Researcher: What is the target, and where does the binder meet it?

Modeller: It is a glutaredoxin domain-containing protein from an unclassified Chloroflexota bacterium. The binder, an antibody Fv, covers a strand, the following loop and the adjoining helices.

Researcher: The target sequence is: MTLVLYHRIADAECAAVRRIIVERGLKPRIDFQNVLTDAAEAFAAHGGERVPALWDGESLHQGRAAVLDALDGIR

The starting design is: VH: QVQLKQSDAELVKPGASVKISCKASGYTSKIIFIHWVKQKPEQGLDWIGYIDINKGEAKYNEKFKDKVTLTADKSSSTASMHLNSLTSEDSAVYFCKRRLLPYTYWGQGTTLTVSS VL: DILMTQSHKFMSTSVGDRVSITCKASQDIDFSVAWYQQKPGRSPKVLIYSAFKRATGVPDRFTGSGSGTDFTLTISNVQSEDLTDYFCQQYYDDVMTFGVGTKLELK

The predicted pose of the binder on its target:
Amino acid sequence: MTLVLYHRIADAECAAVRRIIVERGLKPRIDFQNVLTDAAEAFAAHGGERVPALWDGESLHQGRAAVLDALDGIR
Amino acid sequence: QVQLKQSDAELVKPGASVKISCKASGYTSKIIFIHWVKQKPEQGLDWIGYIDINKGEAKYNEKFKDKVTLTADKSSSTASMHLNSLTSEDSAVYFCKRRLLPYTYWGQGTTLTVSS
Amino acid sequence: DILMTQSHKFMSTSVGDRVSITCKASQDIDFSVAWYQQKPGRSPKVLIYSAFKRATGVPDRFTGSGSGTDFTLTISNVQSEDLTDYFCQQYYDDVMTFGVGTKLELK
């Protein structure tokens, strides 16, 4: 199951989450999708309201804290 | 099954305007975004922008902002791309596409030929 | 805008061979690359996303690799239907951009 990080490049909380993903070696498991363009439909369809948001295949975890909690469940 | 059906090829004169349409069918979601892509031989593909069919809201690549206007008709699930002030540089195949990673759906393409 | 460069416009191969098509981004784009196949007169078909993940229904002979700026699409055991055009696309930036493509031809 492909994990998706919905993000914006110029968003500070997205940058912080991306750094943590890289530091934990999770980058190959998570597809980063830009919500301003390529992922606009998918983000909206999953009920996306704020970034960063992690889609785990079943639920959308929105906001830095929720994303980090979800990432802990992956390892 | 998701399908994107585009309008027929167009042959138009420089200075004219044209409308290229894309009708979405077989969708499983109430939310439909239609992207538009221009393909010229040997110059590759250019992303033009997208429109949210339900809200009628569009986002444009700045490169195309003065050339293209995107519209939508929610009742028919149809997106349209309007190109103005046509020149030979606008001759291309135009695709609509719908991006729901990992899935991508493409229309069949509409060939626009701008010739005097 | 991020420039996606495919250095070889044409590549020659034979059925059964292994061929690698390259794509270079003008800046670090992590894994945010898709690869497309396009047959003449047809619309593109996605093969690979996230640099290395195969799209549904894509044969195992298509593999993607790379990260950052250098990306590769490898076709093992080339089939006659594979002799067509391939291009990369980045979806990292707010403006999506594409490589101009590499045409795979029979040697």
């Amino acid at each position: 199951m492909t994990l998706v990080l919905y993000h914006r490049i110029a968003d500070a909380e997205c940058a912080a989450v991306r750094r943590i993903i890289v530091e934990r070696g999770l980058k190959p498991r998570i597809d980063f999708q830009n919500v301003l363009t390529d992922a606009a439909e998918a983000f909206a369809a999953h009920g996306g309201e704020r970034v960063p948001a992690l889609w785990d295949g079943e639920s959308l975890h929105q906001g830095r804290a929720a994303v980090l909690d979800a990432l802990d469940g992956i390892r | 099954q998701v399908q994107l059906k585009q309008s027929d090829a167009e042959l138009v004169k420089p200075g004219a305007s044209v409308k290229i349409s894309c009708k979405a069918s077989g969708y499983t979601s109430k939310i439909i975004f239609i992207h538009w892509v221009k393909q010229k031989p040997e110059q590759g593909l250019d992303w033009i922008g997208y429109i949210d069919i339900n809200k009628g809201e569009a986002k444009y690549n700045e490169k195309f902002k003065d050339k293209v206007t995107l519209t939508a008709d929610k009742s028919s699930s149809t997106a349209s791309m309007h190109l103005n002030s046509l020149t030979s540089e606008d001759s291309a195949v135009y695709f609509c596409k719908r991006r729901l990673l990992p899935y991508t759906y493409w229309g069949q393409g509409t060939t626009l030929t701008v010739s005097s | 805008d991020i420039l996606m460069t495919q250095s070889h416009k044409f590549m020659s191969t034979s059925v059964g061979d292994r061929v690698s098509i390259t794509c270079k981004a003008s800046q670090d784009i992590d894994f945010s690359v898709a690869w497309y196949q396009q047959k003449p007169g047809r619309s593109p078909k996605v093969l690979i996303y996230s640099a290395f993940k195969r799209a549904t229904g894509v044969p195992d002979r298509f593999t993607g690799s790379g990260s950052g700026t250098d990306f590769t699409l490898t076709i093992s055991n080339v089939q006659s239907e594979d002799l067509t055009d391939y291009f990369c696309q980045q979806y990292y930036d707010d403006v999506m951009t594409f490589g101009v493509g590499t045409k795979l031809e029979l040697k």

Modeller: Numbering is sequential along each chain, and the baseline is the best design so far. All structures and binding outcomes here are computational estimates, and none has been measured.

Researcher: Could VL Y92G with VL M96G give a tighter hold?

Modeller: No, the predicted hold is far looser. In CDR-L3, Y92 rests against target I9 and hydrogen-bonds to N34 through the backbone, while M96 touches target D38. The mutant has no reliable pose. Glycines probably remove that packing and loosen the loop.

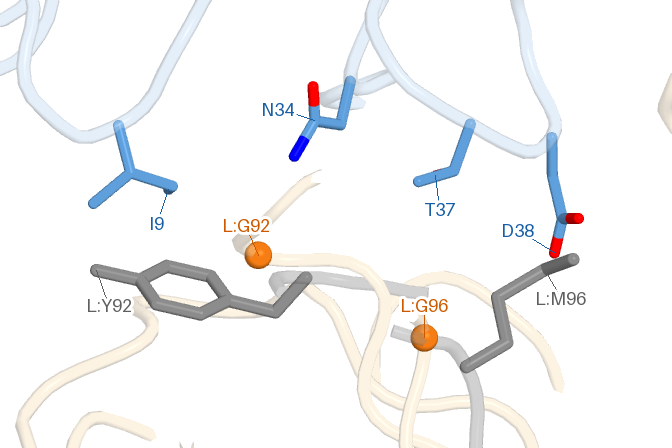
VL Y92G and M96G near target I9, N34, T37 and D38, with old side chains gray, new ones orange and target residues blue. In every panel, a dashed line is a polar contact in that particular model; the description keeps to bonds found in a majority of the models.

Researcher: Is the VH I31V, R99I mutant stronger or weaker than the baseline?

Modeller: Much weaker in the prediction, with no dependable placement. I31 in CDR-H1 contacts target A44 and A45, and R99 in CDR-H3 forms a salt bridge with target D38. Valine shortens the reach, and isoleucine puts a branched hydrocarbon beside an acid. Either could be responsible.

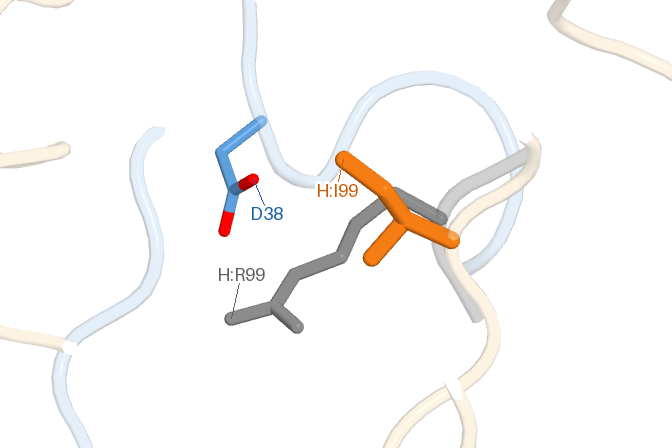
VH R99I by target D38, laid onto the baseline pose.

Researcher: Which better describes VH N54S and L101Y with VL F31W, a stronger binder or a weaker one?

Modeller: A stronger one, as modelled, and it becomes the baseline. Tyrosine at VH 101 keeps leucine's contact with target Q33 and also reaches V4. Tryptophan in CDR-L1 lies against target K27, as phenylalanine did, and VH 54 has no steady contact either way. Larger aromatics may cover more surface, though no mutation can be credited alone. The gain comes despite VH L100 easing off target E41 and VL D30 losing its salt bridge to K27.

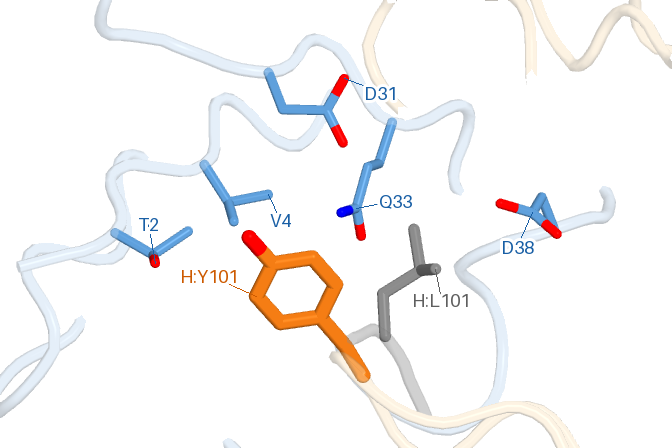
VH L101Y with target T2, V4, D31, Q33 and D38.

Researcher: Is VH F33P likely to strengthen binding?

Modeller: No, predicted binding drops sharply and the pose becomes uncertain. F33 in CDR-H1 lies across target A40, E41 and A44, with a backbone hydrogen bond to E41. Proline lacks both the aromatic face and a backbone NH, so it probably cannot hold this helix.

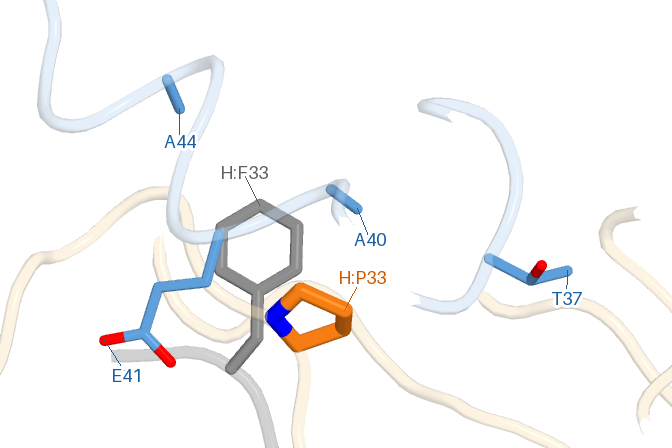
VH F33P near target T37, A40, E41 and A44, laid onto the baseline pose.

Researcher: Should I expect VH R98N with Y101F to leave binding intact or change it?

Modeller: Expect a large change for the worse, with no convincing complex. R98 forms a salt bridge with target E41, and Y101 touches target V4 and Q33. Phenylalanine keeps the ring, whereas asparagine loses both charge and length, making R98N the likelier cause.

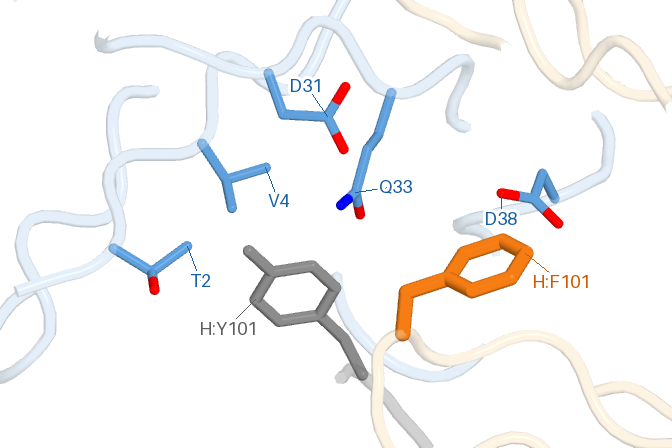
VH Y101F near target T2, V4, D31, Q33 and D38, laid onto the baseline pose.

Researcher: Could VL S50Y with K53E tighten the hold?

Modeller: No, the computed hold is much looser, and the binder has no settled position. In CDR-L2, S50 hydrogen-bonds to target D31, while K53 only grazes P28. Tyrosine may crowd the serine's space, and glutamate adds negative charge facing an acidic site.

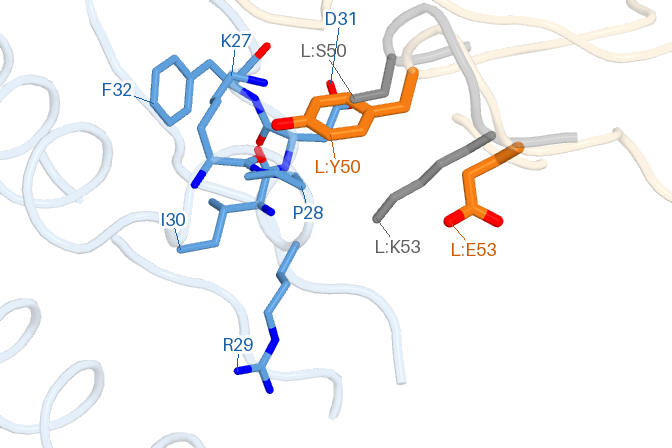
VL S50Y and K53E along target K27 to F32, laid onto the baseline pose.

Researcher: Is VL S50N with Y91T stronger or weaker?

Modeller: Far weaker, by prediction. S50 and Y91 both hydrogen-bond to target D31, and Y91 also contacts D38. In the mutant, N50 touches target F32 and T91 makes a backbone hydrogen bond to N34. VL W31 and F52 gain contacts, but VL D94 loses its bond to N34 and VH K59 leaves L36. The rearrangement apparently cannot make up for releasing target D31.

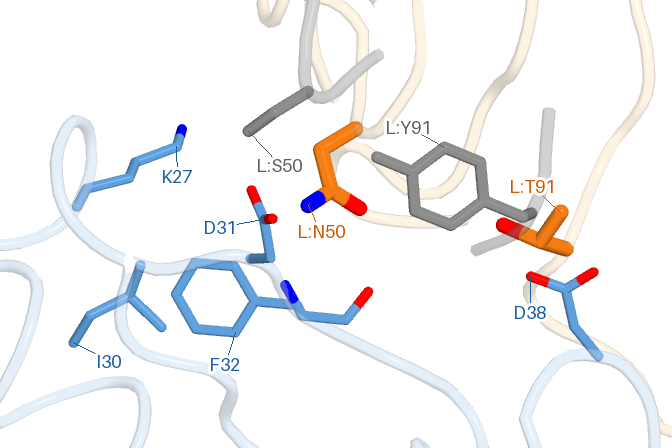
VL Y91T and S50N with target K27, I30, D31, F32 and D38.

Researcher: How would you describe VH R99A with L100I, stronger or weaker?

Modeller: Stronger in the model, so both mutations carry forward. A99 gives up the salt bridge to target D38 but still touches it, while VH K97 takes over the charge pairing and VH Y101 adds a hydrogen bond. I100 nestles against target E41 and A42, where leucine only brushed E41. Some VH contacts with target L36 and T37 are lost or rearranged. Alanine may leave room around D38 that isoleucine at 99 did not, though neither change is isolated.

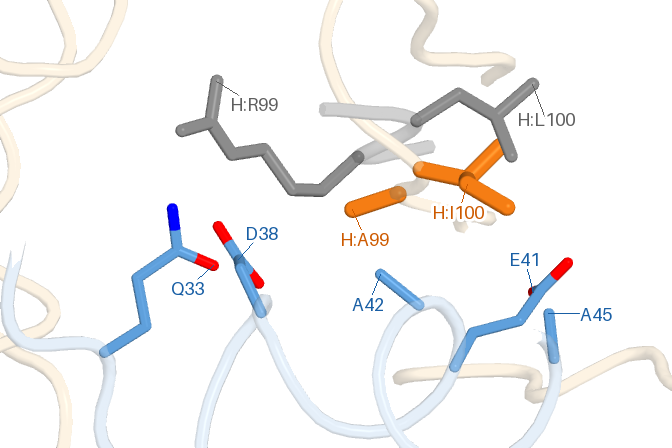
VH R99A and L100I with target Q33, D38, E41, A42 and A45.

Researcher: Is VH Y101P likely to improve binding?

Modeller: No, it is expected to weaken it greatly, leaving no trustworthy pose. Y101 now leans on target D38 and hydrogen-bonds to it. Proline removes the aromatic ring and constrains the backbone, which could distort CDR-H3.

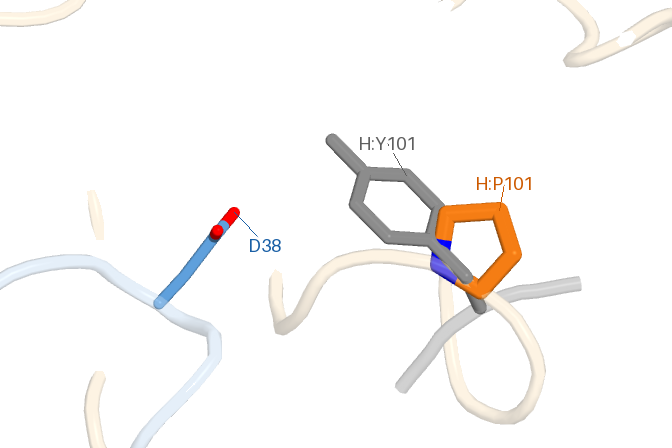
VH Y101P beside target D38.

Researcher: Does VH T104V leave binding intact or change it?

Modeller: It changes predicted binding for the better and joins the baseline. Neither threonine nor valine at this CDR-H3 position touches the target consistently, so the contacts do not explain the gain.

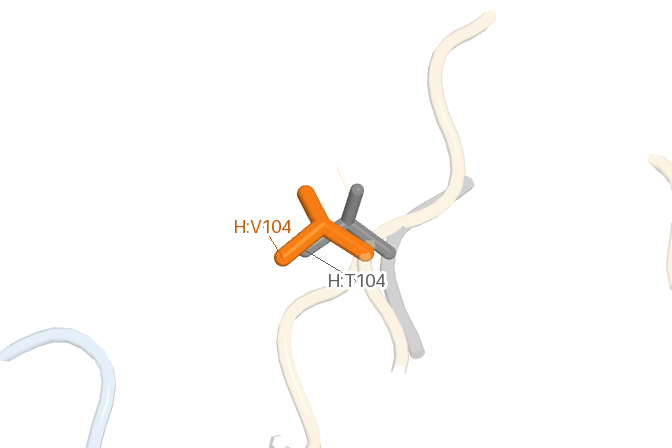
VH T104V, with no target residue close enough to draw.

Researcher: Could VH I32L, F33N and I100L give a firmer grip?

Modeller: No, the modelled grip is looser. Position 32 skims target E41 either way, and L100 keeps isoleucine's contacts with E41 and A42. N33, however, hardly reaches A40 and E41, losing A44 and the backbone hydrogen bond. VH Y50 also leaves A40. New VL contacts with target M1 and K27 do not compensate, and the missing ring is the likeliest cause.

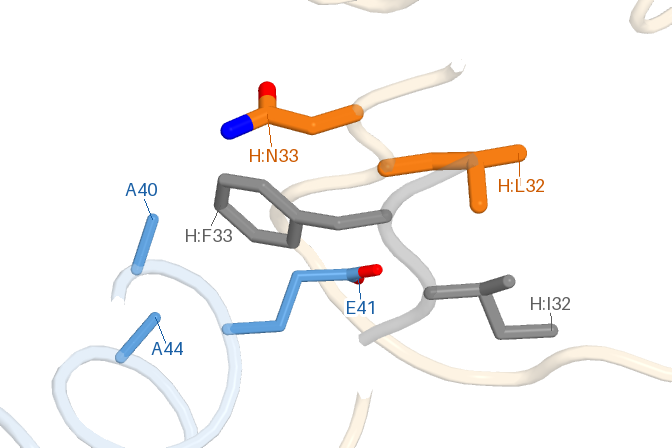
VH F33N and I32L with target A40, E41 and A44.

Researcher: Is the VH Y50F, Y101F mutant stronger or weaker?

Modeller: Neither. It is predicted to be about on par, and the baseline stays. F50 in CDR-H2 keeps tyrosine's contacts with target L36 and A40, and F101 still touches D38 without the hydrogen bond. The rings seem to matter more than the hydroxyls, which also supports suspecting R98N earlier.

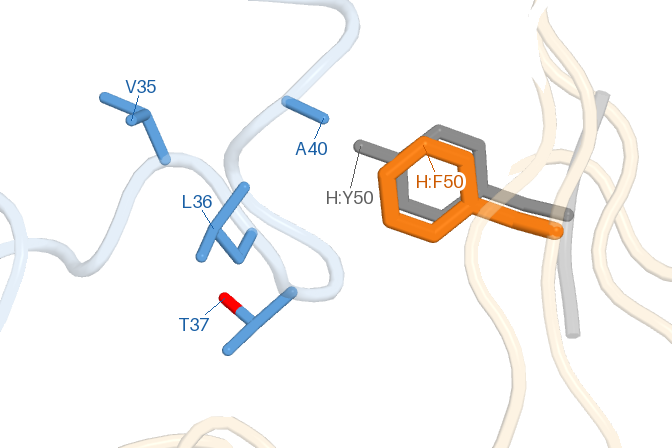
VH Y50F with target V35, L36, T37 and A40.

Researcher: Which describes VH F33V, a stronger binder or a weaker one?

Modeller: A weaker one, computationally. Valine keeps target A40, E41 and the backbone hydrogen bond, but falls short of A44. As a lone mutation, it suggests that being hydrophobic is not enough here. The small alanines leave an open helix face that suits a broad ring.

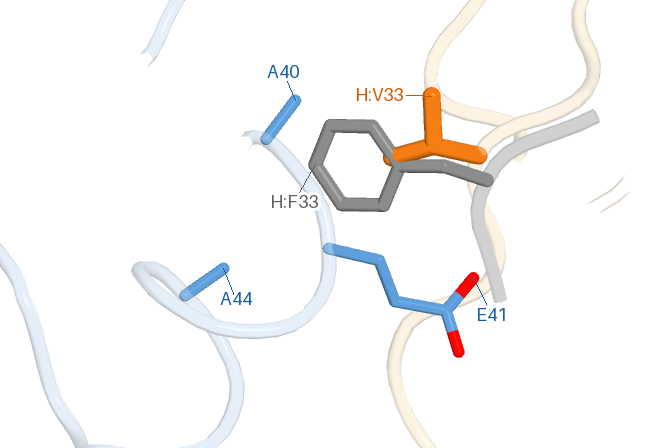
VH F33V with target A40, E41 and A44.

Researcher: Is VH R98Y with VL Y92E likely to strengthen binding?

Modeller: No, the prediction is far poorer and offers no reliable arrangement. Tyrosine cannot replace R98's salt bridge with target E41, and glutamate puts a charge where Y92 covered the hydrophobic target I9. Either mismatch could account for it.

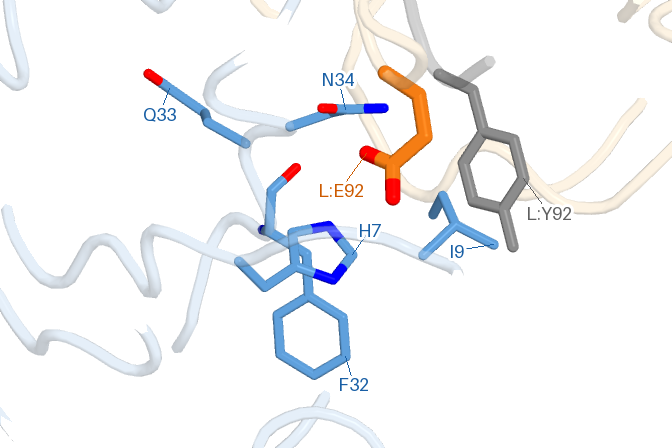
VL Y92E near target H7, I9, F32, Q33 and N34, laid onto the baseline pose.

Researcher: Should VH I100G with VL S50D preserve binding or alter it?

Modeller: They are expected to make it much worse, with the pose unresolved. Glycine removes I100's packing against target E41 and A42. Aspartate replaces S50, a hydrogen-bond partner of target D31, with a like charge that probably repels it.

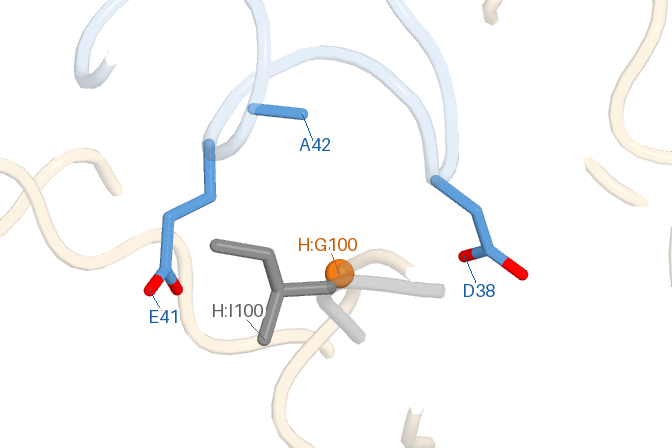
VH I100G near target D38, E41 and A42, laid onto the baseline pose.

Researcher: Could VL Y92F with D94Y hold the target more tightly?

Modeller: No, the predicted hold is looser. F92 retains tyrosine's contact with target I9 and its backbone bond to N34. Y94 still touches target L36 but loses aspartate's hydrogen bond to N34, which makes D94Y the more plausible cause.

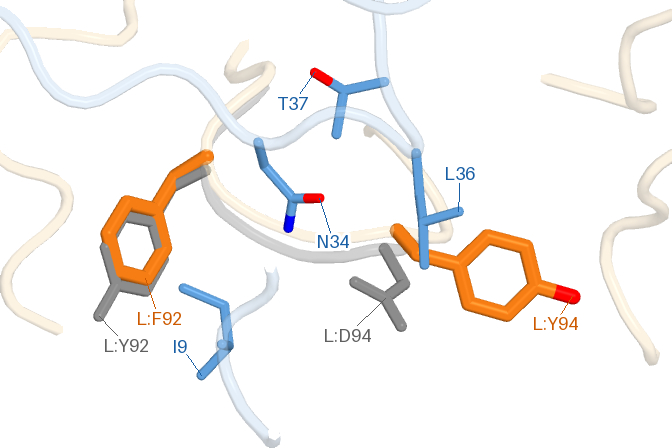
VL Y92F and D94Y with target I9, N34, L36 and T37.

Researcher: Is VH F33H and R98K with VL M96R stronger or weaker?

Modeller: Far weaker as computed, with no credible docking. Histidine offers the target helix a smaller, more polar ring than F33. Lysine keeps R98's charge but may pair less well with target E41, and arginine may crowd target T37 and D38, where M96 fits. Their effects cannot be separated.

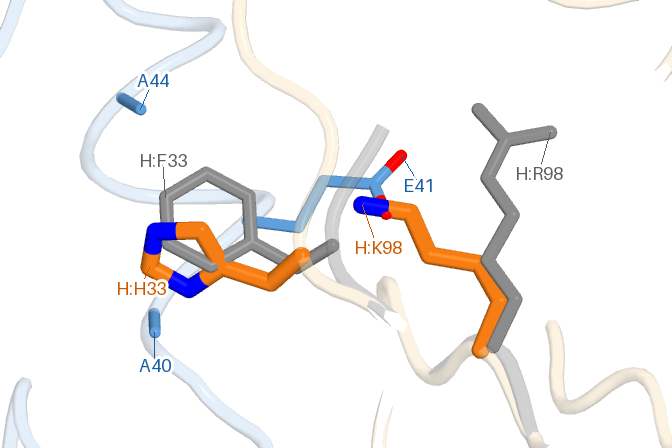
VH F33H and R98K near target A40, E41 and A44, laid onto the baseline pose.

Researcher: Which design is best overall?

Modeller: The one carrying VH N54S, R99A, L100I, L101Y and T104V with VL F31W. It is predicted to bind far better than the start, with a confidently modelled interface.

Its sequence is: VH: QVQLKQSDAELVKPGASVKISCKASGYTSKIIFIHWVKQKPEQGLDWIGYIDISKGEAKYNEKFKDKVTLTADKSSSTASMHLNSLTSEDSAVYFCKRAIYPYVYWGQGTTLTVSS VL: DILMTQSHKFMSTSVGDRVSITCKASQDIDWSVAWYQQKPGRSPKVLIYSAFKRATGVPDRFTGSGSGTDFTLTISNVQSEDLTDYFCQQYYDDVMTFGVGTKLELK

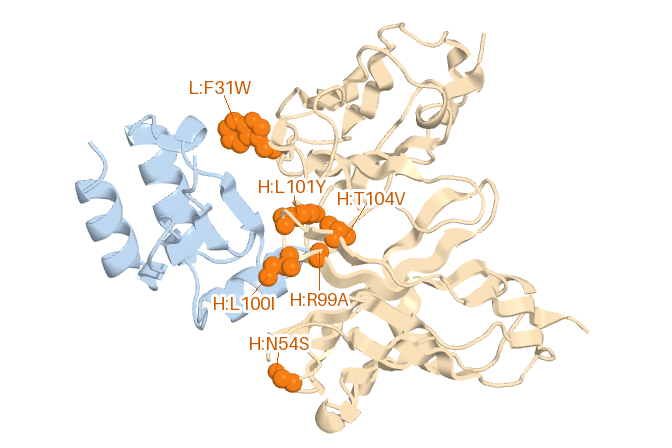
The final complex, with the target pale blue, the binder pale orange and side chains that differ from the start as orange spheres.

Researcher: What does this target want from a binder?

Modeller: The predictions favor phenylalanine at VH 33 across target A40, E41 and A44, with arginine at VH 98 pairing with E41 and isoleucine at VH 100 alongside. Around target D38, they favor VH K97 for charge, a small residue at VH 99 and an aromatic at VH 101. Tyrosine or phenylalanine serves at VH 50, over target L36 and A40.

In VL, they favor serine at 50 for target D31, tyrosine at 91 and methionine at 96 by D38, an aromatic at 92 over I9, and aspartate at 94 for N34. These preferences, like those at VH 98 to 100, come from combined mutations and are less certain.

They disfavor proline at VH 33 or 101, smaller side chains at VH 33, glycine in place of packing residues, and added acids near target D31 or I9.